The target was a bacterial WYL domain-containing protein, or possibly one domain of it. Its site was a stretch of strands and adjoining loops, partly hydrophobic and partly acidic.

Target sequence: MNPAICQAIRERRILAFTYDGHPRIVEPHCYGLTRTGKEAIRCYQTGGSGVRPDATPWHLMTVSKMIGLQILEDSFSTSRPGYKRGDEHMTTIFEQL

Starting binder, a 78-residue helical miniprotein: NDAEQLAQMSPEQALAFMQSILDYVRRRAAARGQHQQQQQQLSEAELEREMGRYLSRRFFKALLKNYRKYRRSQRRSQ

Structure prediction before any mutation:
């Protein structure tokens, strides 16, 4: 469990990292453990690449696959449409909006 | 930790990462009505100042070094 990620969610900070070979700039919404015990973040992608034109910008991304994770000073104001607390894919939630 | 994470990033990925941050910074500046210096050539000091608002200095310097190495290799490949 990374406390800096928890703090970033509490403060609604923007995250930037590389994931699956693409730069990602995201709004983190929920941080927890999946059923397989992997740490993951439910996030909404606002920049970078790797999102198909007809695909949702919502992701469930595994923390261990994030390269160059940076917590930016900029913040977002509110959760994105479609966000629900209590992410069904997580067995433990460390922090959420 | 920054050095370790950057070792996993290819030069092409480092370039794409820096470009995405610059695009994000530009979009944020435009949204705040602070878009006064568009499309102007930026000195390295100006770029460092802009990126430093969003990245740690250590991480940004490592990215810039990797980017410069990438640019040099591309010129040799011409």
């Amino acid at each position: 469990m990374n406390p800096a990620i928890c703090q970033a969610i509490r403060e609604r900070r923007i995250l930037a990292f590389t994931y699956d070979g693409h730069p990602r700039i995201v709004e983190p919404h929920c941080y927890g453990l999946t059923r397989t015990g992997k740490e993951a973040i439910r996030c909404y992608q606002t920049g970078g690449s790797g999102v198909r034109p007809d695909a949702t910008p919502w992701h469930l991304m595994t923390v261990s696959k994030m390269i160059g994770l940076q917590i930016l000073e900029d913040s977002f104001s509110t959760s994105r449409p479609g966000y629900k607390r209590g992410d069904e894919h997580m067995t433990t939630i460390f922090e959420q909006l | 930790n920054d050095a370790e994470q950057l070792a996993q990033m290819s030069p092409e990925q480092a370039l794409a990462f820096m470009q995405s941050i610059l695009d994000y910074v530009r979009r944020r500046a435009a949204a705040r009505g602070q878009h006064q210096q568009q499309q102007q050539q930026l000195s390295e000091a100006e770029l460092e100042r802009e990126m430093g608002r969003y990245l740690s200095r250590r991480f940004f310097k490592a990215l810039l070094k990797n980017y410069r190495k990438y640019r040099r290799s591309q010129r040799r490949s011409q």

Structures and effects on binding alike were computational predictions, and nothing was measured.

At the start, binder helix 2 lay across target I14, A16, F17, P23 and I25 and reached D74. Helices 1, 3 and 4 and their loops met the target loop from I67 to D74. Each step was made on the best design so far, called the template, and compared with it.

The first step, R28Y/S56L/F59L, was predicted to worsen binding greatly. Binder R28 had formed a salt bridge with target D74, F59 had rested on target G68 and Q70, and S56 had grazed Q70. The variant could not be placed reliably on the target. Tyrosine cannot replace arginine's charge and leucine covers less surface than phenylalanine, so either loss may have mattered.

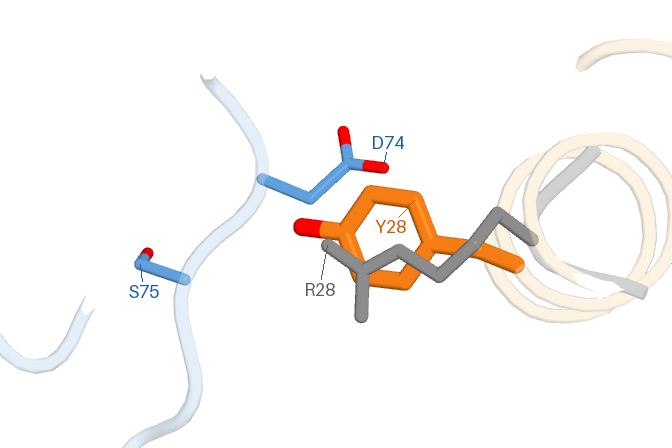
R28Y beside target D74 and S75, with the old side chain gray, the new one orange and target residues blue. The close-ups each come from a single predicted structure, whose polar contacts are dashed; a bond that most other predictions lack is treated as absent in the text.

For Q5E/D23E, the computed effect on binding was about flat. In binder helix 1, E5 still leaned on target G68 but lost the glutamine's hydrogen bond to that backbone, while binder position 23 had no lasting contact either way. Binder R28 gained a hydrogen bond to the backbone of target S75, which may have offset the loss. The template stayed.

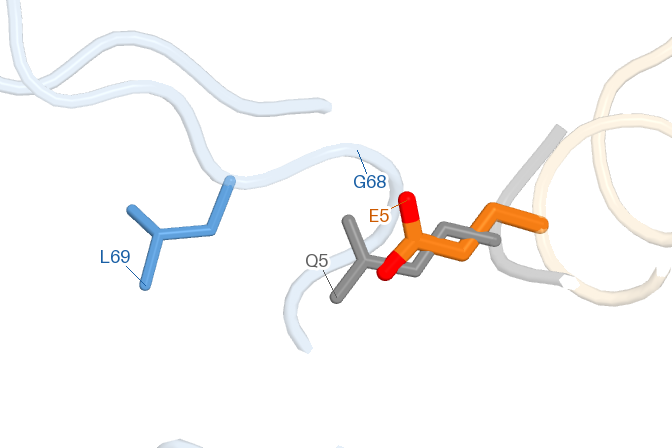
Q5E with target G68 and L69.

I21D/R27Q left the binder much weaker in the prediction. In helix 2, I21 had sat against target I25, and R27 had hydrogen-bonded to the backbone of target T46. No dependable bound structure emerged. Pressing a carboxylate against a hydrophobic strand is usually costly, which made I21D a likely cause, though it was not separated from R27Q.

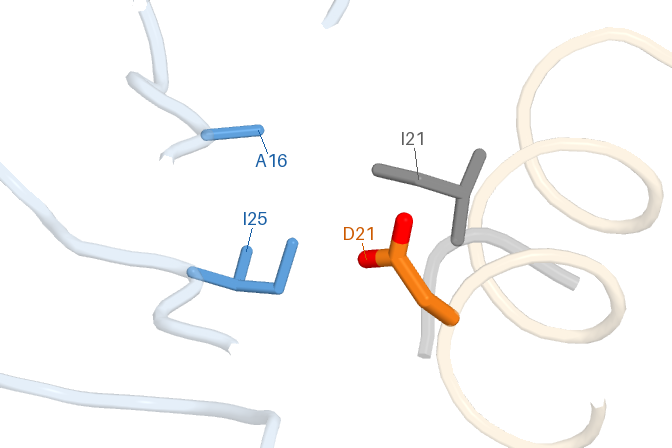
I21D with target A16 and I25.

The Q5I/F17Y/F59G variant was expected to bind far more weakly than the template. Binder Q5 and F59 had both touched target G68, and binder F17 had lain on target A16 and F17. Isoleucine offers no side-chain hydrogen bond, and glycine both removes the ring at 59 and tends to loosen a helix. With the binding mode uncertain, the blame could not be divided among the changes.

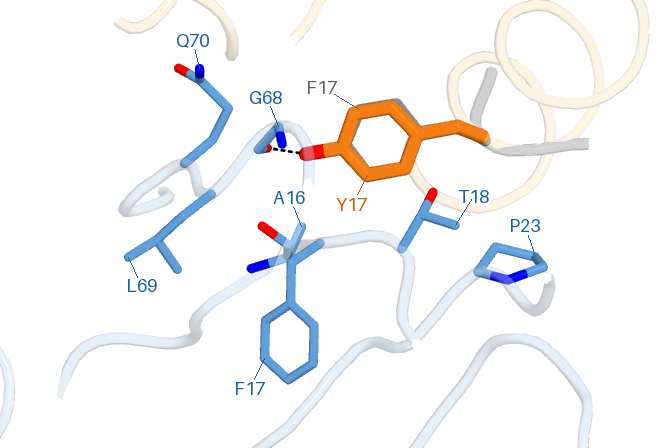
F17Y among target A16, F17, T18, P23 and G68 to Q70.

With Q5F/Q13L, predicted binding held. Binder F5 stayed on target G68 without the hydrogen bond. L13, in helix 2, settled against target T18, G21 and H22, where glutamine had only brushed G21, and binder F17 also reached T18. The added packing brought no net gain, and the changes were not kept.

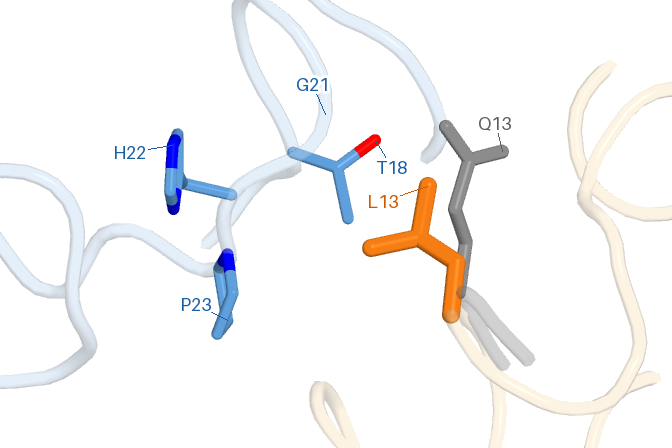
Q13L with target T18, G21, H22 and P23.

Against the template, F17L/I21M came out plainly negative for computed binding. Both helix 2 residues had met the target's strands, 17 at A16 and F17 and 21 at I25, and the variant had no trustworthy placement. Both replacements were still hydrophobic, which suggested that shape mattered too: leucine lacks the flat ring, and methionine is longer and more flexible than isoleucine.

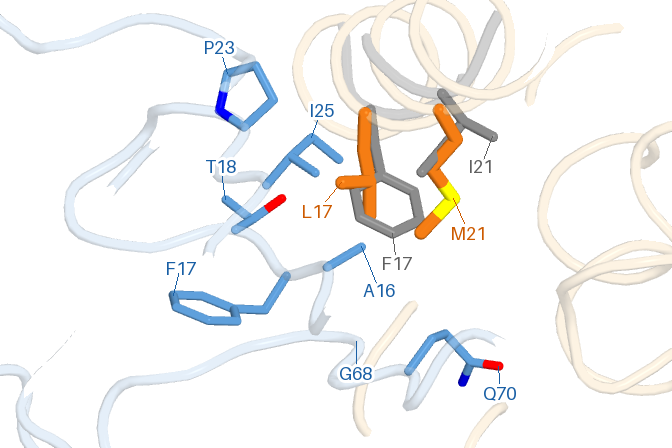
F17L and I21M with target residues including A16, F17, P23 and I25.

M9P/A16M/R28Y made for a far weaker predicted binder, again with no settled position on the target. Binder M9, in the loop after helix 1, had covered target I67, and binder A16 had fitted against target P23. Proline restricts the backbone and methionine adds bulk. As in the first step, the salt bridge from R28 to target D74 was also removed.

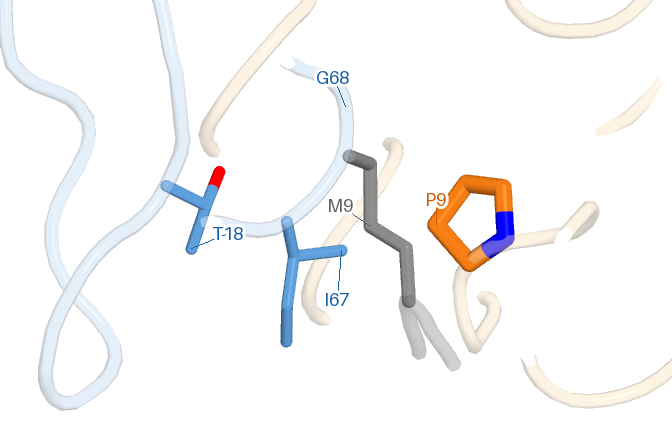
M9P laid onto the earlier design's pose, with target T18, I67 and G68.

R28F/F59R was expected to give much weaker binding than the template. It put a ring where the binder's positive charge had met target D74, and a charge where its ring had covered target G68 and Q70. The complex could not be modelled with confidence. Every variant that altered either position had fared badly, though always in company with other changes.

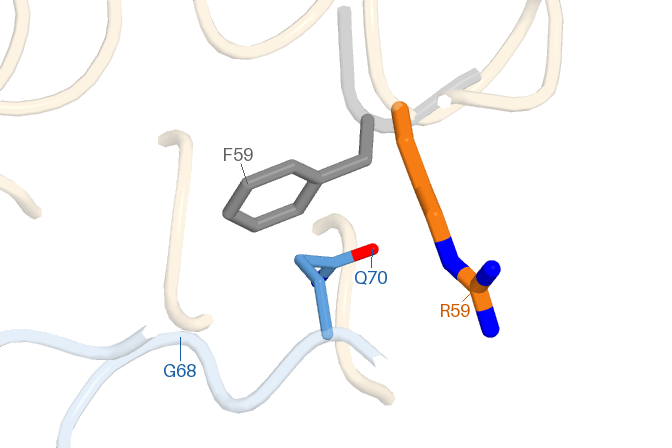
F59R with target G68 and Q70.

Under D2H/Q5V/Y24K, modelled binding worsened sharply, and no reliable arrangement was found. Binder D2 had only skimmed target Q70, and the Q5 hydrogen bond to G68 had been dispensable before. Suspicion therefore fell on Y24, which had lain on target I14 and I25 while hydrogen-bonding to D74. Lysine could pair with the acid, but has no ring to cover the isoleucines.

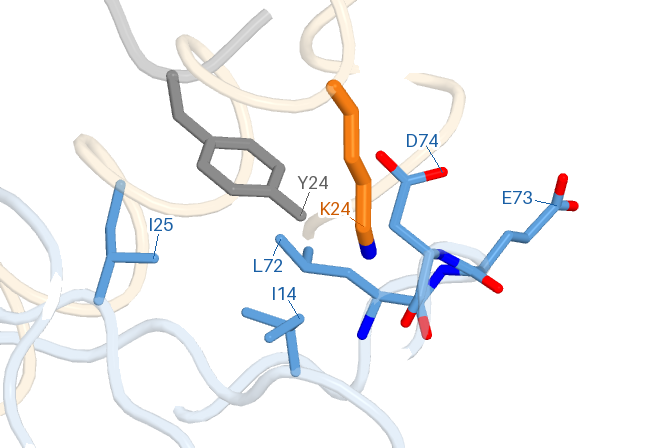
Y24K laid onto the earlier design's pose, with target I14, I25 and L72 to D74.

The computed result for Q8F/Q13E was roughly level with the template. In helix 1, binder F8 rested on target I67 as glutamine had, and E13 only grazed target T18 and G21. Both positions appeared to lie at a forgiving edge of the interface. Neither change was carried forward.

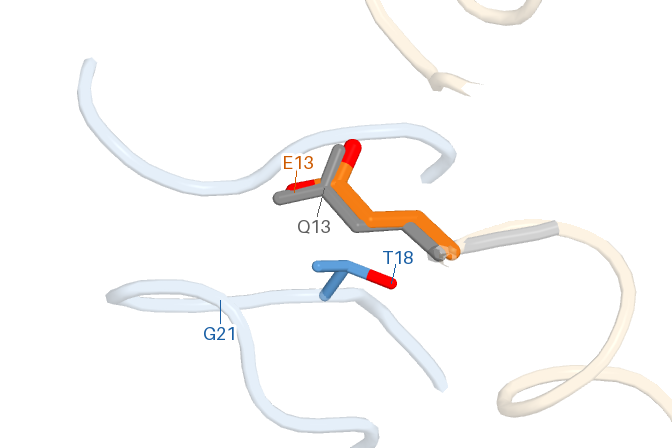
Q13E with target T18 and G21.

F17Y/Y24H/M51A left the binder plainly stronger by prediction, and became the template. Binder Y17 kept its packing on target A16 and F17 and added a hydrogen bond to the backbone of G68. H24 still covered target I14 and I25 and hydrogen-bonded to D74, while position 51 in helix 3 made no lasting contact before or after. Binder S20 now reached target I25 and binder I21 reached L72, suggesting a closer fit of helix 2. No single change could be credited, but the earlier failure of Q5I/F17Y/F59G now looked more likely to stem from the other changes in it.

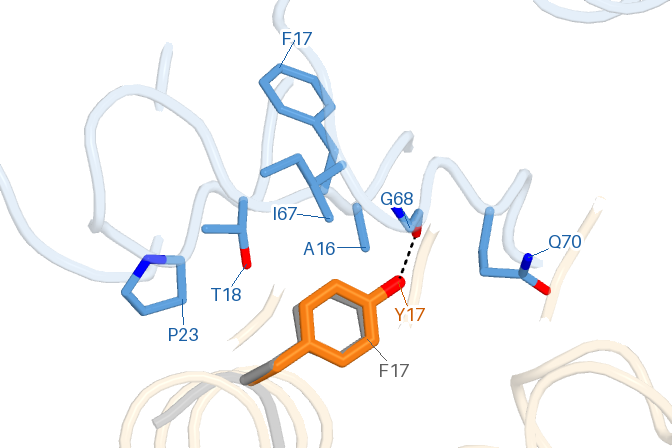
F17Y among target A16, F17, T18, P23, I67, G68 and Q70.

The S20A/Y54R variant was expected to bind far more strongly, and replaced the template. In helix 3, binder Y54 had by then been making only faint contact with target L72 and D74, whereas R54 formed salt bridges with E73 and D74 and lay against D74. Binder A20 kept serine's contacts with target P23 and I25, and H24 gained packing on D74. Arginine suits an acidic loop, and alanine suits both a helix and a nonpolar surface, so both may have contributed.

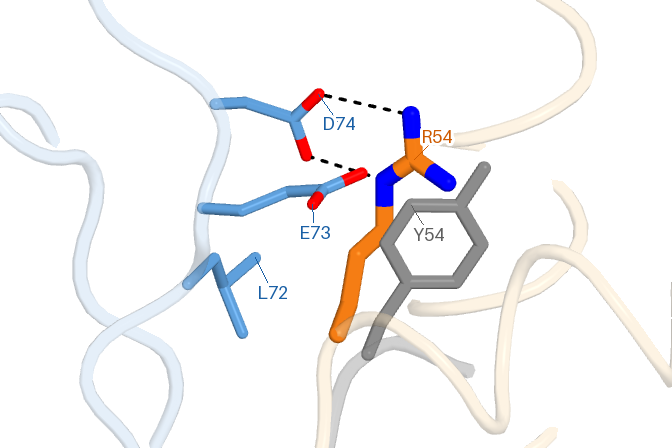
Y54R with target L72, E73 and D74.

For Q8K/A16D, predicted binding was essentially unchanged. Binder K8 stayed on target I67, presumably through the nonpolar part of its side chain, and D16 stayed on target P23. Neither new charge found a partner, and the template was retained.

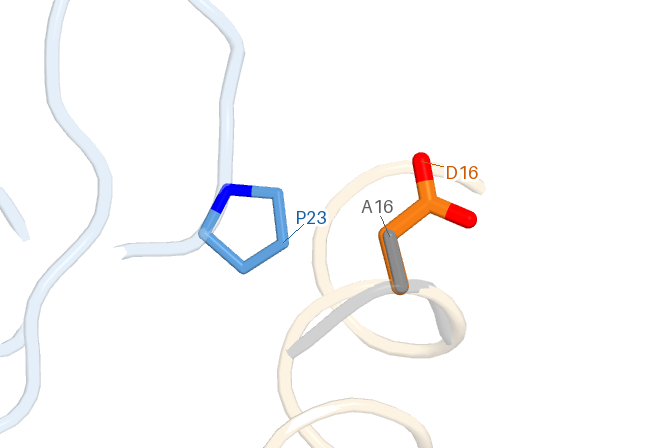
A16D with target P23.

Compared with the template, Q41P/Q74L was neutral for computed binding. Binder position 41 lay in a loop and 74 in helix 4, and neither had a persistent contact with the target before or after. The changes were set aside.

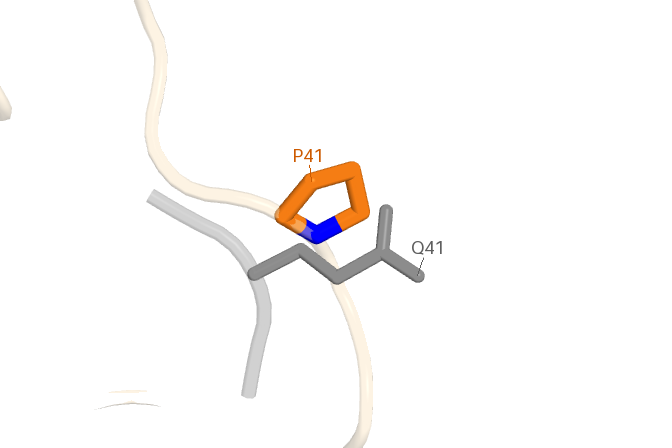
Q41P, with no target residue close enough to be drawn.

D2H/Q8K/A16D yielded a much weaker binder in the model. Yet binder H2 skimmed target Q70 as aspartate had, K8 remained on I67 and D16 remained on P23. The variant differed from the neutral Q8K/A16D only by D2H, and the contacts did not explain the drop.

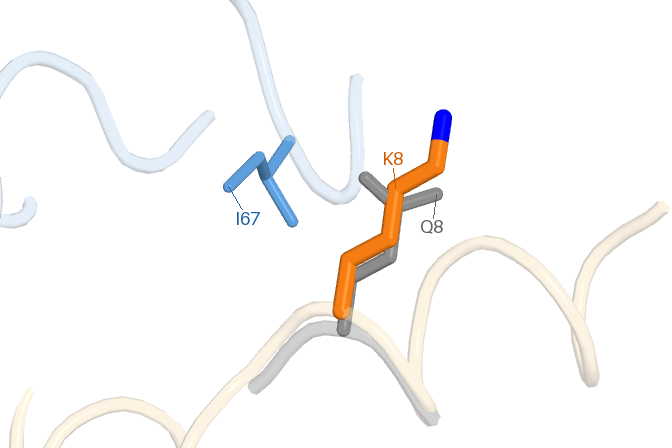
Q8K with target I67.

N1S/R76A was expected to bind on par with the template. These residues sat near the two ends of the binder, and neither the old nor the new side chains engaged the target steadily. The template stood.

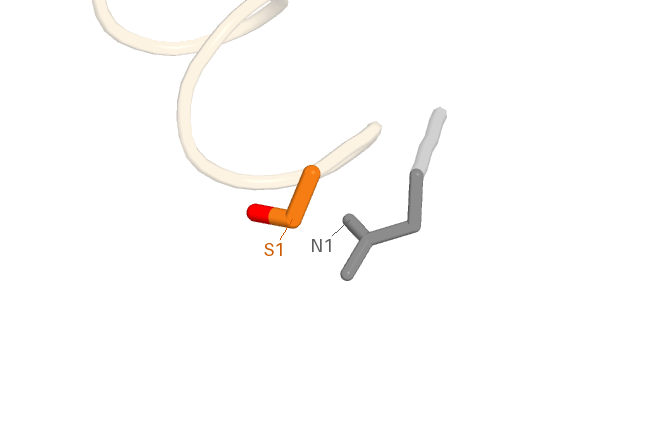
N1S, with no target residue near enough to be shown.

With D2H/Q39G, modelled binding stayed about where it was. Binder H2 again just brushed target Q70, and loop position 39 had no lasting contact. A backbone hydrogen bond appeared between binder R54 and target E73, without clear benefit. D2H was thus tolerated here, so the earlier drop seemed to depend on the combination. Neither change was kept.

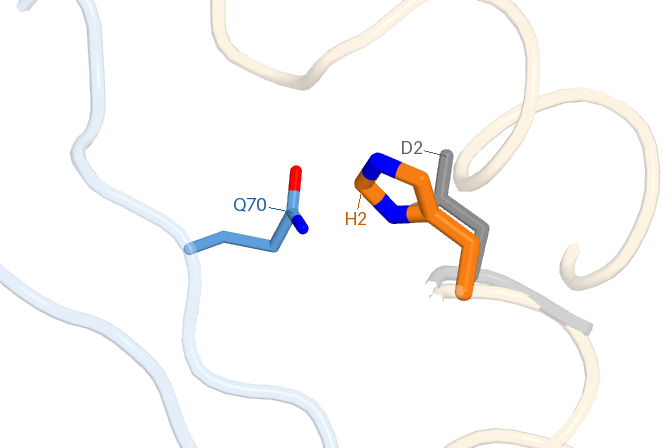
D2H with target Q70.

Set against the template, L6F/Q8K was plainly positive for computed binding, and both changes were adopted. Binder K8 lay on target I67 just as Q8 had, and position 6 in helix 1 made no steady contact as either residue. The contacts left the gain unexplained. Phenylalanine may have firmed up the binder's own fold, but it was never tried alone.

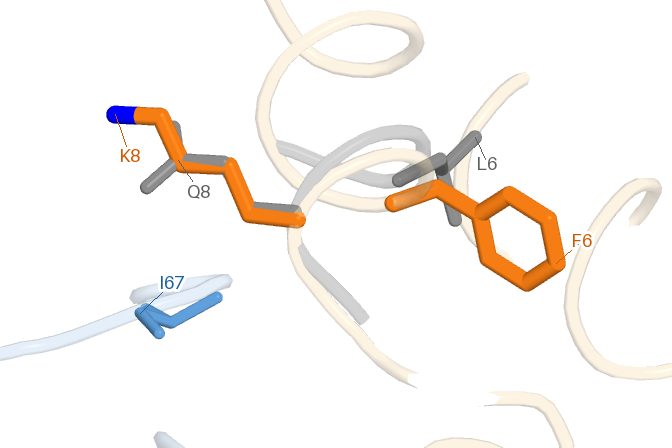
Q8K and L6F with target I67.

E12Q/A16D/I21V gave an equally good binder as far as the prediction could tell, and was not adopted. Binder position 12 had no steady contact, and D16 stayed on target P23. I21 had by then only lightly touched target A16, I25 and L72, and the smaller V21 grazed just I25. The salt bridge from binder R54 to target E73 was lost, but so was the close approach of binder E50 to that same acid, and the effects may have cancelled.

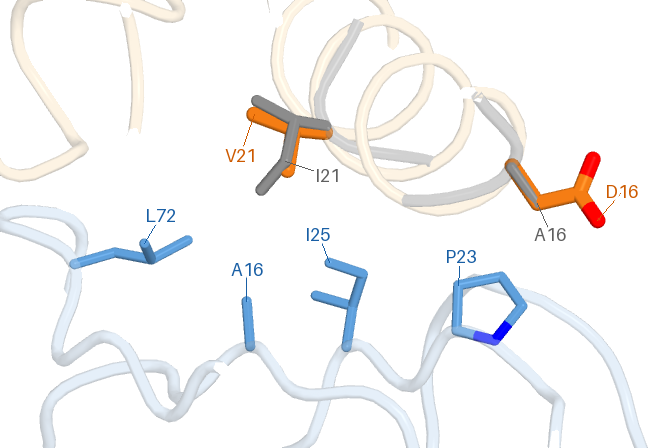
I21V and A16D with target A16, P23, I25 and L72.

The best design overall was the template made by L6F/Q8K, which carried L6F/Q8K/F17Y/S20A/Y24H/M51A/Y54R relative to the start. It was predicted to bind far better than the starting binder, with a confidently modelled interface.

Final binder: NDAEQFAKMSPEQALAYMQAILDHVRRRAAARGQHQQQQQQLSEAELEREAGRRLSRRFFKALLKNYRKYRRSQRRSQ

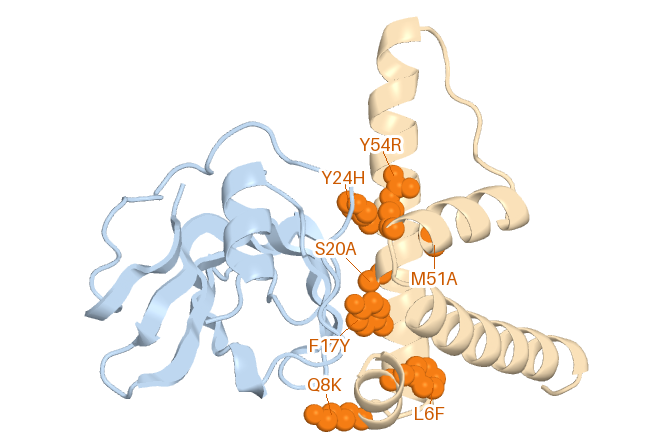
The whole final complex, with the target pale blue, the binder pale orange and side chains that differ from the start as orange spheres.

On the target's strands, the predictions favored a close-fitting, largely nonpolar face of binder helix 2. Tyrosine at 17 covered target A16 and F17 and hydrogen-bonded to the backbones of A16 and G68. Small residues at 16 and 20 met target P23, and isoleucine or valine suited 21. Position 24 did well with a ring able to cover target I14 and I25 while hydrogen-bonding to D74, with histidine in the best design.

At the acidic loop they favored positive charge: binder R28 paired with target D74, R53 with E73, and R54 with both. Binder E50 remained close to E73, a possible repulsion that was never tested directly. Along target I67 to Q70, the best design kept packing from binder M9, L55 and F59 and hydrogen bonds from Q5 and S56, while positions 5, 8 and 13 accepted varied side chains.

The predictions argued against replacing binder R28 or F59, putting an acid at 21, or giving up the rings at 17 and 24, although each warning came from changes made in combination. Changes at the binder's ends and in the loop around 39 to 41 offered no predicted gain.